# Design review: an antibody Fv against a Verrucomicrobiae pyrophosphokinase

The target is 2-amino-4-hydroxy-6-hydroxymethyldihydropteridine pyrophosphokinase from Verrucomicrobiae.

Target sequence: MTTYLALGSNLGDRLENLREARRRLQRLAQSEIASAALYETDPVDCPAGSPPFLNTVVAFETGLAPLALLRETQQIESDLGRAAREARAVNAPRPVDLDLLVCGDQVQDSAELTLPHPRLHERRFVLAPLRDLAPALVPPTHANPVSILLEICPSPETPPVRIAEQW

Starting antibody, heavy chain (H:) and light chain (L:), each numbered sequentially: VH: QVQLQESGPGLVKPSETLSLTCSVSGGSIRGRSWTWIRQPPGKGLEWVGYILSSGTAYYNPSLKSRITISVAPSKNHFSLELTSMTAADTAVYYCARLIGPYEDDEAYWGQGTLVTVSS VL: DIVMTQSPVSLPVTPGEPASISCNSSQSLLHSNGNNYLDWYLQKPGQSPKLMIYLASKRAFGVPDRFSGSGSGTDFTLKISRVEAEDVGVYYCMQRPRKRVTFGPGTRVDIK

Modelled complex:
């Protein structure tokens, strides 16, 4: 099933964190991983001194069930977070966040996993790169394609800035 | 090791515009936020503003109408312009990178440059 | 805007004795992520400010363990367990839980 994941990083070498996460995700994929452009977004609800985020979306085919995929992405986050603990981060986010957005036509509504991602339609930093890959995709339970979801997104935040086509 | 160095005029006439540049070496300006702080002689520290590498800037409200902070990532510089200078703006101006939101980051300050407003 | 105050304004010290500096903010510096965004700086005579304590209680790189920070919300304290001559200067607290930054007015520490 075609799976879409959001990737984000604002800690350490942000670009290398995204690249390493993508390398690890390739081991779960039955296809080449398609990658959206890189976007830079201002941090929201962050202290002064916080660096901006790099955000993107990847897509790939996988045979893993959504919950098994979630556990694999959490393991990748944990492994990269273990390496970053050498830097002694306090209450820090993980070096990379991996969020499941859409897994084929799957609809999940459990304590462990909600699909499509419950805040998908509210996040420009997700919708902009998702539009790069799948502008016509209508996420399950939604009435609109991604391109329209981005247009009507209620978020007042500064629009993400497209900074690189390839990475 | 990241190093910051202020440059610009040490003397500015009243009503003119101050223009300062901070050169960053030993690290990239991209992916960070960058800060200007000033200190009038014999007085405390005053935050002027900071800028993200995206170009988004946040300013001290008391100075906001007179401040422009900008970033030139290709030159690894960021800069301050402060318009309509008066004697009250005489200060040592520091550029800095404040410590990040978590403990595995470092703070860096320039050595400061004195700017005097005089005829 | 968040208003920062410090006390005392001036603190004469005898080497070997403890010292304590207070910083108070008009609004809570506790972020929803659980951290208090209050930093302490020391500016020695003729030098740039140096970070001493960040996140209210964490010592910056190279800062001796005689320096400690405590507090949460609106009330914060910097303590020096045994003052040394090299600790002379002006101590500033600085708040940064949101997008704007404010320094306290400073506490001057001098040898008595």
């Amino acid at each position: 099933m075609t799976t879409y994941l959001a990737l984000g990083s604002n800690l350490g070498d942000r670009l290398e964190n995204l690249r390493e996460a993508r390398r690890r995700l390739q081991r779960l994929a039955q296809s080449e991983i398609a990658s959206a452009a890189l976007y830079e977004t201002d941090p929201v609800d962050c202290p002064a001194g916080s660096p901006p985020f790099l955000n993107t979306v990847v897509a790939f085919e996988t045979g893993l069930a959504p919950l098994a995929l979630l556990r694999e992405t959490q393991q990748i986050e944990s492994d990269l977070g273990r390496a970053a603990r050498e830097a002694r981060a306090v209450n820090a986010p993980r070096p990379v966040d991996l969020d499941l957005l859409v897994c084929g036509d799957q609809v999940q509504d459990s304590a462990e996993l909600t699909l499509p991602h419950p805040r998908l339609h509210e996040r420009r930093f997700v919708l902009a790169p998702l539009r790069d890959l799948a502008p016509a995709l209508v996420p399950p339970t939604h009435a609109n394609p991604v391109s329209i979801l981005l247009e009507i997104c209620p978020s007042p935040e500064t629009p993400p800035v497209r900074i690189a086509e390839q990475w | 090791q990241v190093q910051l160095q202020e440059s610009g005029p040490g003397l500015v006439k009243p009503s003119e515009t101050l223009s300062l540049t901070c050169s960053v070496s030993g690290g990239s300006i991209r992916g960070r936020s960058w800060t200007w702080i000033r200190q009038p002689p014999g007085k405390g520290l005053e935050w002027v503003g900071y800028i993200l590498s995206s170009g988004t800037a946040y300013y001290n409200p008391s100075l906001k109408s007179r401040i422009t902070i900008s970033v030139a990532p290709s030159k690894n510089h960021f800069s301050l312009e402060l318009t309509s200078m008066t004697a009250a703006d005489t200060a040592v101006y520091y550029c800095a990178r404040l410590i990040g939101p978590y403990e595995d980051d470092e703070a860096y300050w320039g050595q400061g440059t004195l700017v005097t407003v005089s005829s | 805007d968040i208003v920062m105050t410090q006390s005392p304004v001036s603190l004469p010290v005898t080497p070997g004795e403890p010292a304590s500096i207070s910083c108070n903010s008009s609004q809570s510096l506790l972020h929803s992520n659980g951290n208090n965004y209050l930093d302490w700086y020391l500016q020695k005579p003729g030098q740039s400010p140096k970070l001493m304590i960040y996140l209210a209680s964490k010592r910056a790189f190279g800062v001796p363990d005689r320096f400690s920070g405590s507090g949460s919300g609106t009330d914060f304290t910097l303590k020096i367990s045994r003052v040394e001559a090299e600790d002379v200067g002006v101590y500033y607290c600085m708040q940064r839980p949101r997008k704007r930054v404010t320094f306290g007015p400073g506490t001057r520490v001098d040898i008595k």

The structures and binding effects described here were all computed; none was measured.

## H:R30I/G100T

With H:R30I/G100T introduced into the starting design, the predicted affinity of the binder for the target rose sharply. H:Arg30, in CDR-H1, had made no lasting contact, while H:Ile30 packed on target Leu15. In CDR-H3, H:Gly100 had only grazed target Gly49, and H:Thr100 packed on target Pro51. The antibody also shifted on the surface: H:Ser33 gained packing on target Gly49, while H:Ser54 and H:Thr56 lost their hydrogen bonds to target Asp42. A likely reason for the gain is that a greasy side chain suits Leu15 better than a charged one. Both mutations were carried forward.

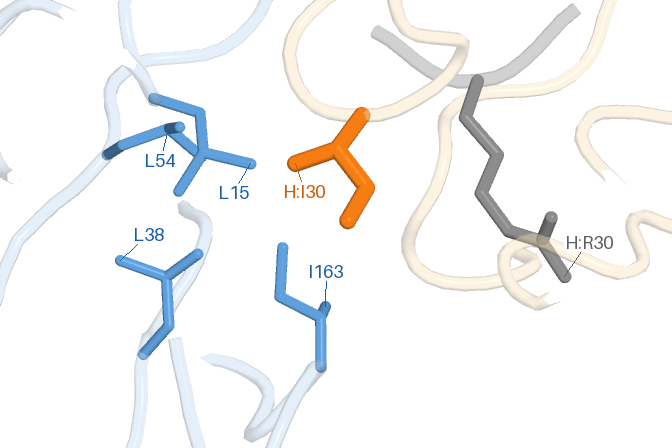
Close-up of H:R30I near target Leu15, Leu38, Leu54 and Ile163, with the old side chain in gray, the new one in orange and the target's residues in blue. Only one of the repeated predictions is pictured each time, with dashes for its possible hydrogen bonds; the text counts only contacts that most of the models share.

## L:Y37F/K99R

Per the model, L:Y37F/K99R probably boosted affinity for the target, a plain gain over the best design so far. L:Phe37, in CDR-L1, kept the packing on target Pro47 that L:Tyr37 had made. In CDR-L3, L:Arg99 kept the salt bridge to target Asp42 and the side-chain hydrogen bond to the backbone of target Pro43. It gave up lysine's hydrogen bond to the backbone of Cys46 and its packing on Val44. The contact list therefore shows what was preserved, not where the gain came from. Both mutations were carried forward.

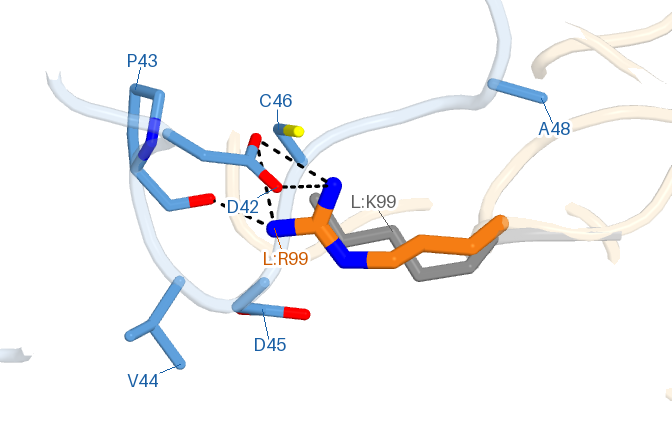
Close-up of L:K99R with target Asp42, Pro43, Val44, Asp45, Cys46 and Ala48.

## H:D104N/L:P97V

Given H:D104N/L:P97V, the model expected diminished binding, by a plain margin, and the best design so far was kept. H:Asp104, in CDR-H3, had no lasting contact, whereas H:Asn104 packed on target Arg88. L:Val97 grazed target Cys46 and Pro47 just as L:Pro97 had. Elsewhere, H:Tyr102 took over packing on target Leu11 from H:Glu103, and L:Arg96 packed on target Ala48 but lost its side-chain hydrogen bond to that residue's backbone. Losing this polar link may have contributed to the weaker prediction.

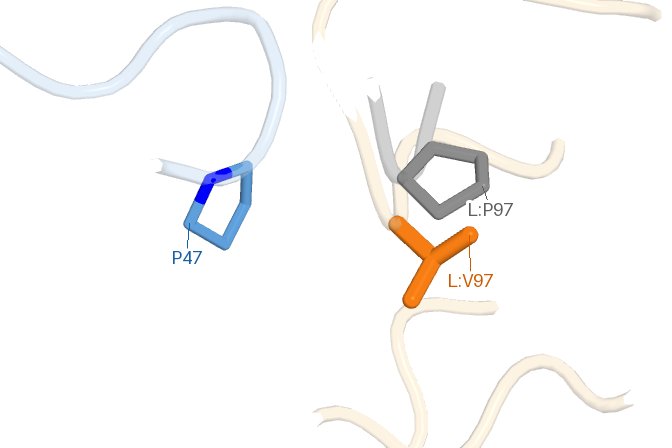
Close-up of L:P97V beside target Pro47.

## H:S33D/L:H31Y

Binding to the target was examined for the H:S33D/L:H31Y variant, and the predicted result was a large loss relative to the best design so far, which stayed in place. H:Ser33 had packed on target Gly49. L:His31 had packed on target Pro47, with its side chain hydrogen-bonded to the backbone of target Asp45. The model could not place the variant reliably, so no new contacts can be described. The aspartate put a negative charge where a small neutral side chain had sat, which may have been unwelcome, but the tyrosine could equally be responsible.

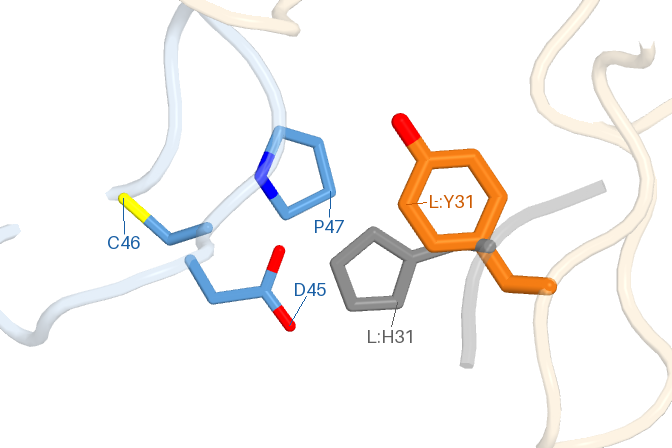
Close-up of L:H31Y, the variant laid onto the earlier design's pose, with target Asp45, Cys46 and Pro47.

## H:R32W/Y58W

When introduced into this binder, H:R32W/Y58W improved predicted binding to the target by a plain margin. H:Arg32, in CDR-H1, had sat close to target Arg14, a pairing of like charges. H:Trp32 packed instead on target Gly12, Asp13 and Pro51. In CDR-H2, H:Tyr58 had hydrogen-bonded to target Asp42, and H:Trp58 packed on that same residue. Removing the charge repulsion and adding a broad aromatic surface plausibly helped, though the two mutations were not separated. Both were carried forward.

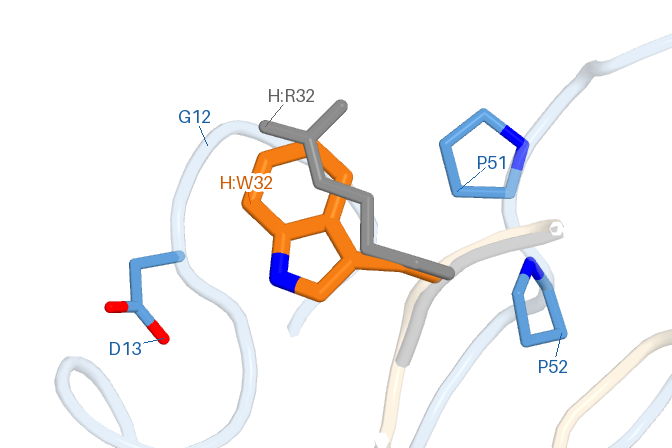
Close-up of H:R32W with target Gly12, Asp13, Pro51 and Pro52.

## H:S33G/S54Y

With H:S33G/S54Y introduced, the predicted affinity of the binder for the target fell sharply, so the best design so far was kept. H:Ser33 had packed on target Gly49. H:Ser54, in CDR-H2, had bonded to target Glu40 through both its backbone and its side chain, and had packed on Glu40 and Val161. No dependable placement emerged for the variant. Tyrosine is much larger than serine and may not have fitted at position 54, but the glycine at position 33 remains a second suspect.

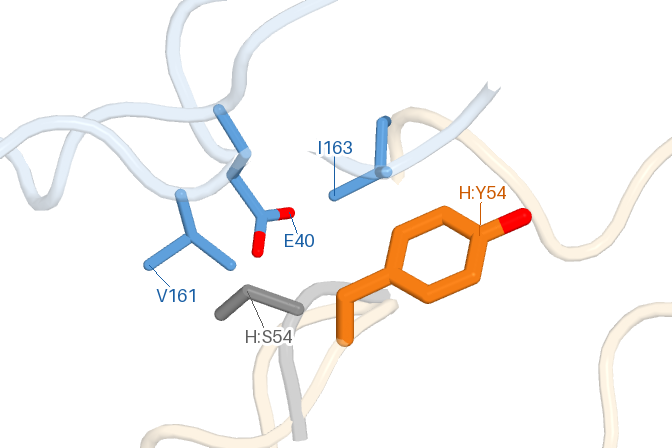
Close-up of H:S54Y with target Glu40, Val161 and Ile163.

## H:S28R/S54R

Per the model, H:S28R/S54R probably lowered affinity for the target, and by a large margin; the best design so far stood. H:Arg28 packed on target Leu15, which H:Ser28 had only grazed. H:Arg54 kept its backbone hydrogen bond to target Glu40, formed a salt bridge with target Asp42, and reached the backbones of Glu40 and Pro159 with its side chain. Yet L:Arg99 lost its own salt bridge to Asp42, and H:Trp58 lost its packing there. The new arginine may simply have competed for an acidic residue that was already satisfied.

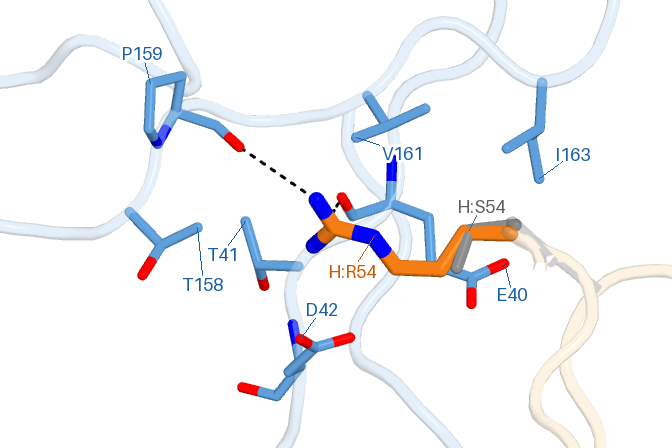
Close-up of H:S54R with target Glu40, Thr41, Asp42, Thr158, Pro159, Val161 and Ile163.

## H:I30F/L98W

Given H:I30F/L98W, the model expected plainly diminished binding, and the best design so far was kept. H:Phe30 still packed on target Leu15 and added Ile163 and Ala164. H:Trp98, in CDR-H3, packed on target Ala48 and Gly49, where H:Leu98 had only brushed Gly49. Both larger side chains thus gained contact while the prediction worsened. The contacts do not explain this result.

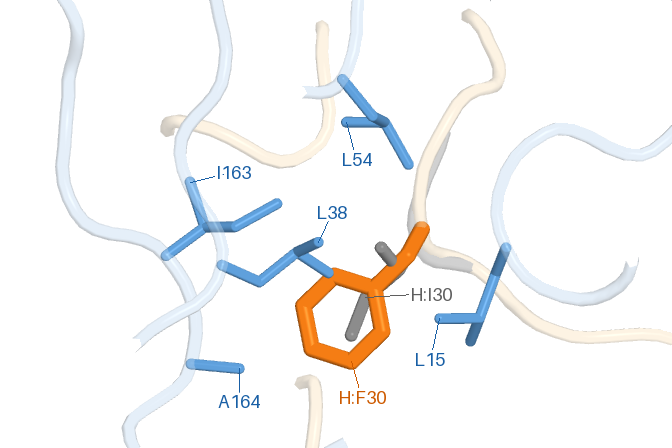
Close-up of H:I30F with target Leu15, Leu38, Leu54, Ile163 and Ala164.

## H:S33L/Y102G

Binding to the target was examined for the H:S33L/Y102G variant, and the predicted result was a large loss relative to the best design so far, which was retained. H:Leu33 packed on target Gly49 as H:Ser33 had. H:Gly102 touched target Val90 as lightly as H:Tyr102 had. H:Ile30 even gained packing on target Leu54. Nothing in these contacts accounts for so large a drop.

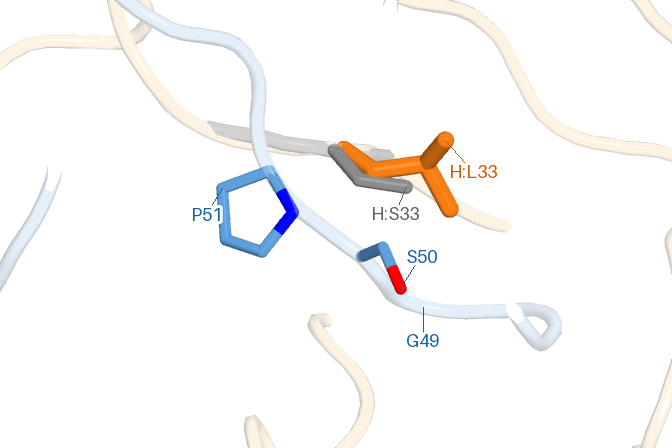
Close-up of H:S33L with target Gly49, Ser50 and Pro51.

## H:S33D/L:F37G

When introduced into this binder, H:S33D/L:F37G strongly impaired predicted binding to the target, and the best design so far did not change. H:Ser33 had packed on target Gly49, and L:Phe37 on target Pro47. The model gave no trustworthy placement for the variant. Glycine has no side chain with which to cover Pro47, a probable contributor, but the aspartate arrived at the same time.

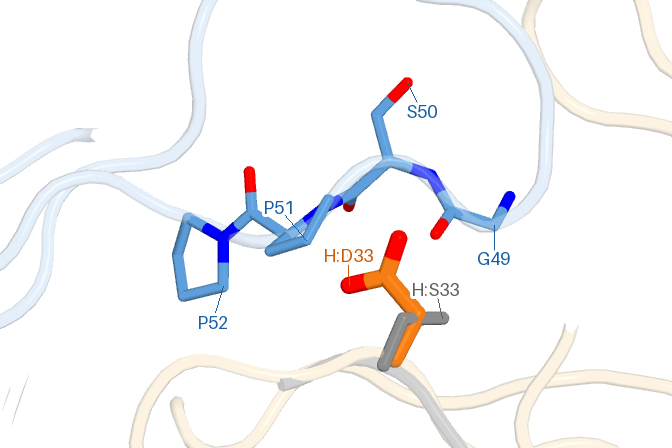
Close-up of H:S33D, the variant laid onto the earlier design's pose, with target Gly49, Ser50, Pro51 and Pro52.

## H:Y50L/L:P97L

With H:Y50L/L:P97L introduced, the predicted affinity of the binder for the target fell sharply; the best design so far remained. H:Tyr50, in CDR-H2, had packed on target Ala48, but H:Leu50 only skimmed Ala48 and Gly49. H:Ser33 also lost its packing on Gly49. L:Leu97 made the same slight contacts as L:Pro97, and L:Arg99 exchanged its hydrogen bond to the backbone of target Pro43 for one to the backbone of Ser50. Loss of the aromatic surface over Ala48 is a plausible cause.

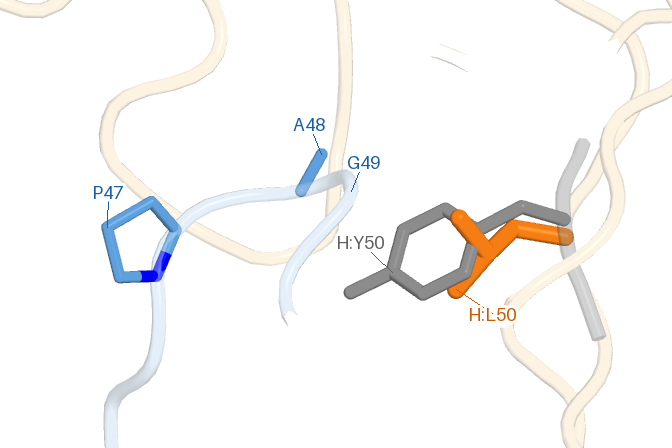
Close-up of H:Y50L with target Pro47, Ala48 and Gly49.

## H:L52Y/L:R98Y

Per the model, H:L52Y/L:R98Y probably lowered affinity for the target by a large margin, so the best design so far was kept. H:Tyr52 held the packing of H:Leu52 on target Asp42 and Pro52, added Pro43, and hydrogen-bonded to the backbone of Ser50. L:Tyr98 kept the backbone-to-backbone hydrogen bond with target Ala48. However, L:Arg99 lost both its salt bridge to Asp42 and its link to Pro43, and H:Trp58 came away from Asp42. Losing that charge pairing probably outweighed the new contacts.

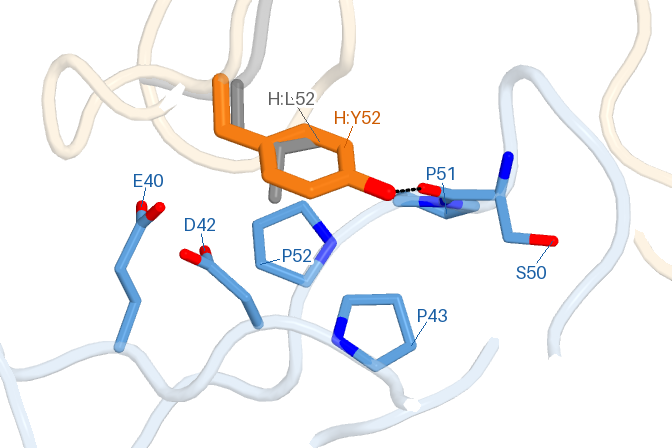
Close-up of H:L52Y from this variant with target Glu40, Asp42, Pro43, Ser50, Pro51 and Pro52.

## H:G31Y/L:R98K

Given H:G31Y/L:R98K, the model expected strongly diminished binding, and the best design so far stood. H:Gly31 had only grazed the target, whereas H:Tyr31 packed on target Leu15, Leu38, Leu54 and Ile163. In exchange, H:Ile30 lost Leu15, and H:Trp32 lost Gly12 and Pro51. L:Lys98 kept the backbone hydrogen bond with target Ala48. The bulky tyrosine may have displaced its useful neighbours.

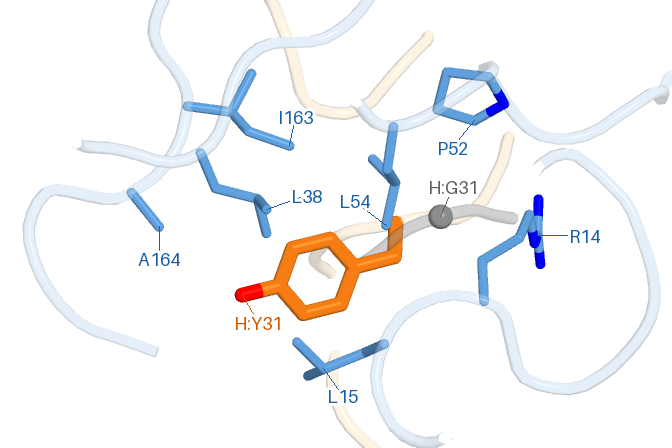
Close-up of H:G31Y with target Arg14, Leu15, Leu38, Pro52, Leu54, Ile163 and Ala164.

## H:L52Y/L:F37Y

Binding to the target was examined for the H:L52Y/L:F37Y variant, and the predicted result was a plain loss relative to the best design so far, which was kept. H:Tyr52 packed on target Glu40, Asp42, Pro43, Pro51 and Pro52, and its side chain hydrogen-bonded to Asp42 and to the backbone of Ser50. L:Tyr37 packed on target Pro47 just as L:Phe37 had. The richer contacts at position 52 leave the loss unexplained.

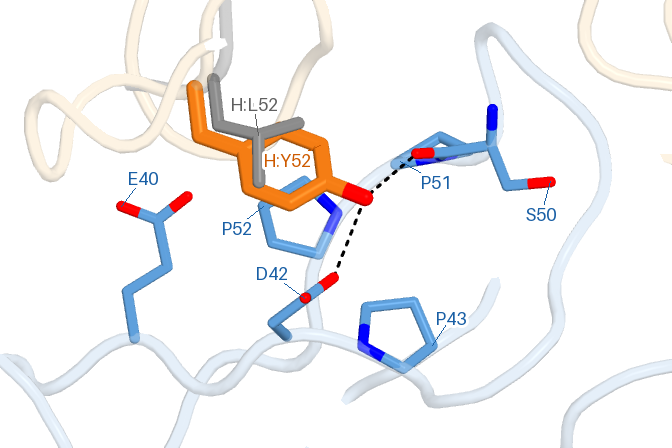
Close-up of H:L52Y, here paired with L:F37Y, with target Glu40, Asp42, Pro43, Ser50, Pro51 and Pro52.

## H:S33T/L:R99F

When introduced into this binder, H:S33T/L:R99F greatly impaired predicted binding to the target, leaving the best design so far in place. H:Thr33 kept the packing on target Gly49 and added a side-chain hydrogen bond to the backbone of Ser50. L:Phe99 merely brushed target Ala48, giving up arginine's salt bridge to Asp42 and its hydrogen bond to the backbone of Pro43. An uncharged ring cannot pair with Asp42, which probably accounts for much of the loss.

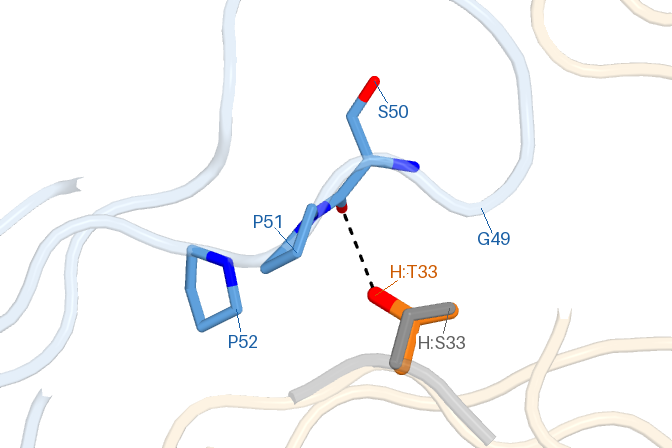
Close-up of H:S33T with target Gly49, Ser50, Pro51 and Pro52.

## H:G31Y/L:R96W

With H:G31Y/L:R96W introduced, the predicted affinity of the binder for the target fell sharply, and the best design so far was retained. L:Arg96, in CDR-L3, had packed on target Ala48 and bonded to its backbone through both its own backbone and its side chain. H:Gly31 had made only glancing contacts. The model settled on no reliable placement. Tryptophan cannot reproduce arginine's polar reach, though the tyrosine may have contributed too.

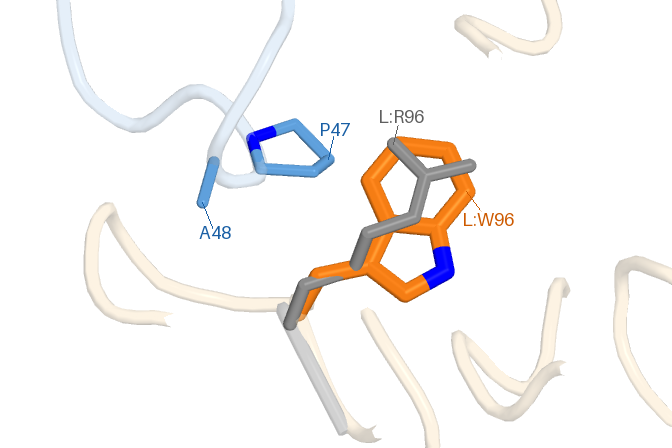
Close-up of L:R96W, the variant laid onto the earlier design's pose, with target Pro47 and Ala48.

## H:S33Y/Y50D

Per the model, H:S33Y/Y50D probably lowered affinity for the target by a plain margin, and the best design so far was not replaced. H:Tyr33 packed on target Ala48, Gly49 and Ser50, more than H:Ser33 had covered. H:Asp50 made no lasting contact, so the packing of H:Tyr50 on Ala48 disappeared. A small, charged side chain is a poor substitute for an aromatic one there, which may explain the loss.

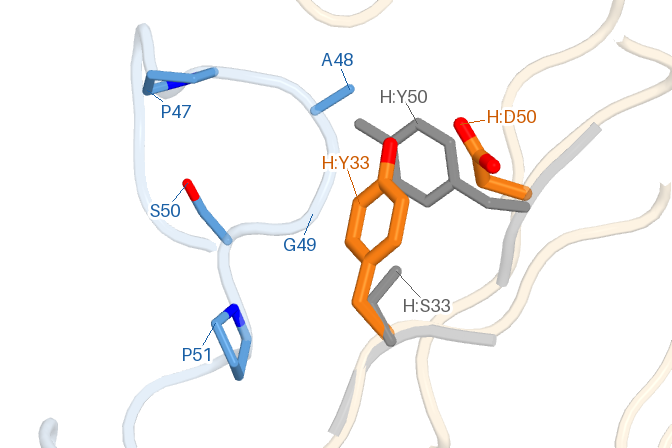
Close-up of H:S33Y/Y50D with target Pro47, Ala48, Gly49, Ser50 and Pro51.

## The final design

The best design overall was the one reached with H:R32W/Y58W. It carried H:R30I/R32W/Y58W/G100T and L:Y37F/K99R, and its predicted binding was far better than that of the starting antibody.

Final design: VH: QVQLQESGPGLVKPSETLSLTCSVSGGSIIGWSWTWIRQPPGKGLEWVGYILSSGTAWYNPSLKSRITISVAPSKNHFSLELTSMTAADTAVYYCARLITPYEDDEAYWGQGTLVTVSS VL: DIVMTQSPVSLPVTPGEPASISCNSSQSLLHSNGNNFLDWYLQKPGQSPKLMIYLASKRAFGVPDRFSGSGSGTDFTLKISRVEAEDVGVYYCMQRPRRRVTFGPGTRVDIK

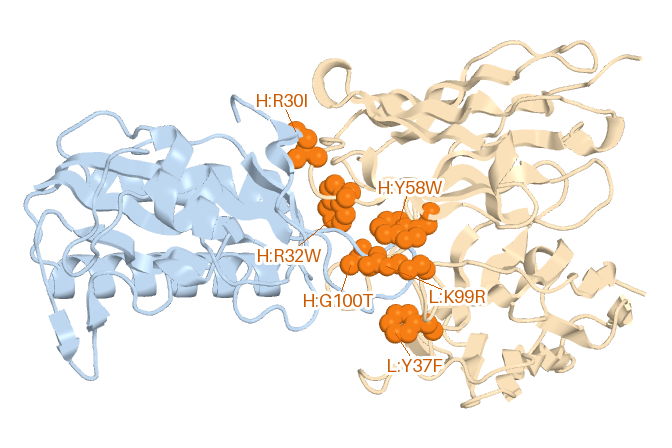
The whole final complex, with the target in pale blue, the binder in pale orange, and the side chains that differ from the start as orange spheres.

## What this target wants from a binder

Every variant changed two positions at once, so these lessons describe what the predictions favored, not proven single effects.

The heavy chain needed a greasy residue at position 30 for target Leu15, and isoleucine was favored over arginine. Tryptophan at 32 covered Gly12, Asp13 and Pro51 without arginine's clash of charge with Arg14. Threonine at 100 added packing on Pro51. Tyrosine at 50 was favored for Ala48; leucine and aspartate both came with losses.

Target Asp42 wanted a positive partner, and L:Arg99 filled that role, with H:Trp58 packing alongside. L:Arg96 and L:Arg98 held the backbone of Ala48, and an aromatic residue at L:37 covered Pro47, with phenylalanine in the best design.

Some positions favored restraint. Every replacement of H:Ser33 tried, whether smaller, larger or charged, accompanied a loss, as did tyrosine at H:31 and H:52, and tyrosine or arginine at H:54. Avoid bulk at these sites, a second arginine competing for Asp42, and any trade that gives up L:Arg99's salt bridge. Extra contacts alone were a poor guide: several variants gained them and were still predicted to bind less well.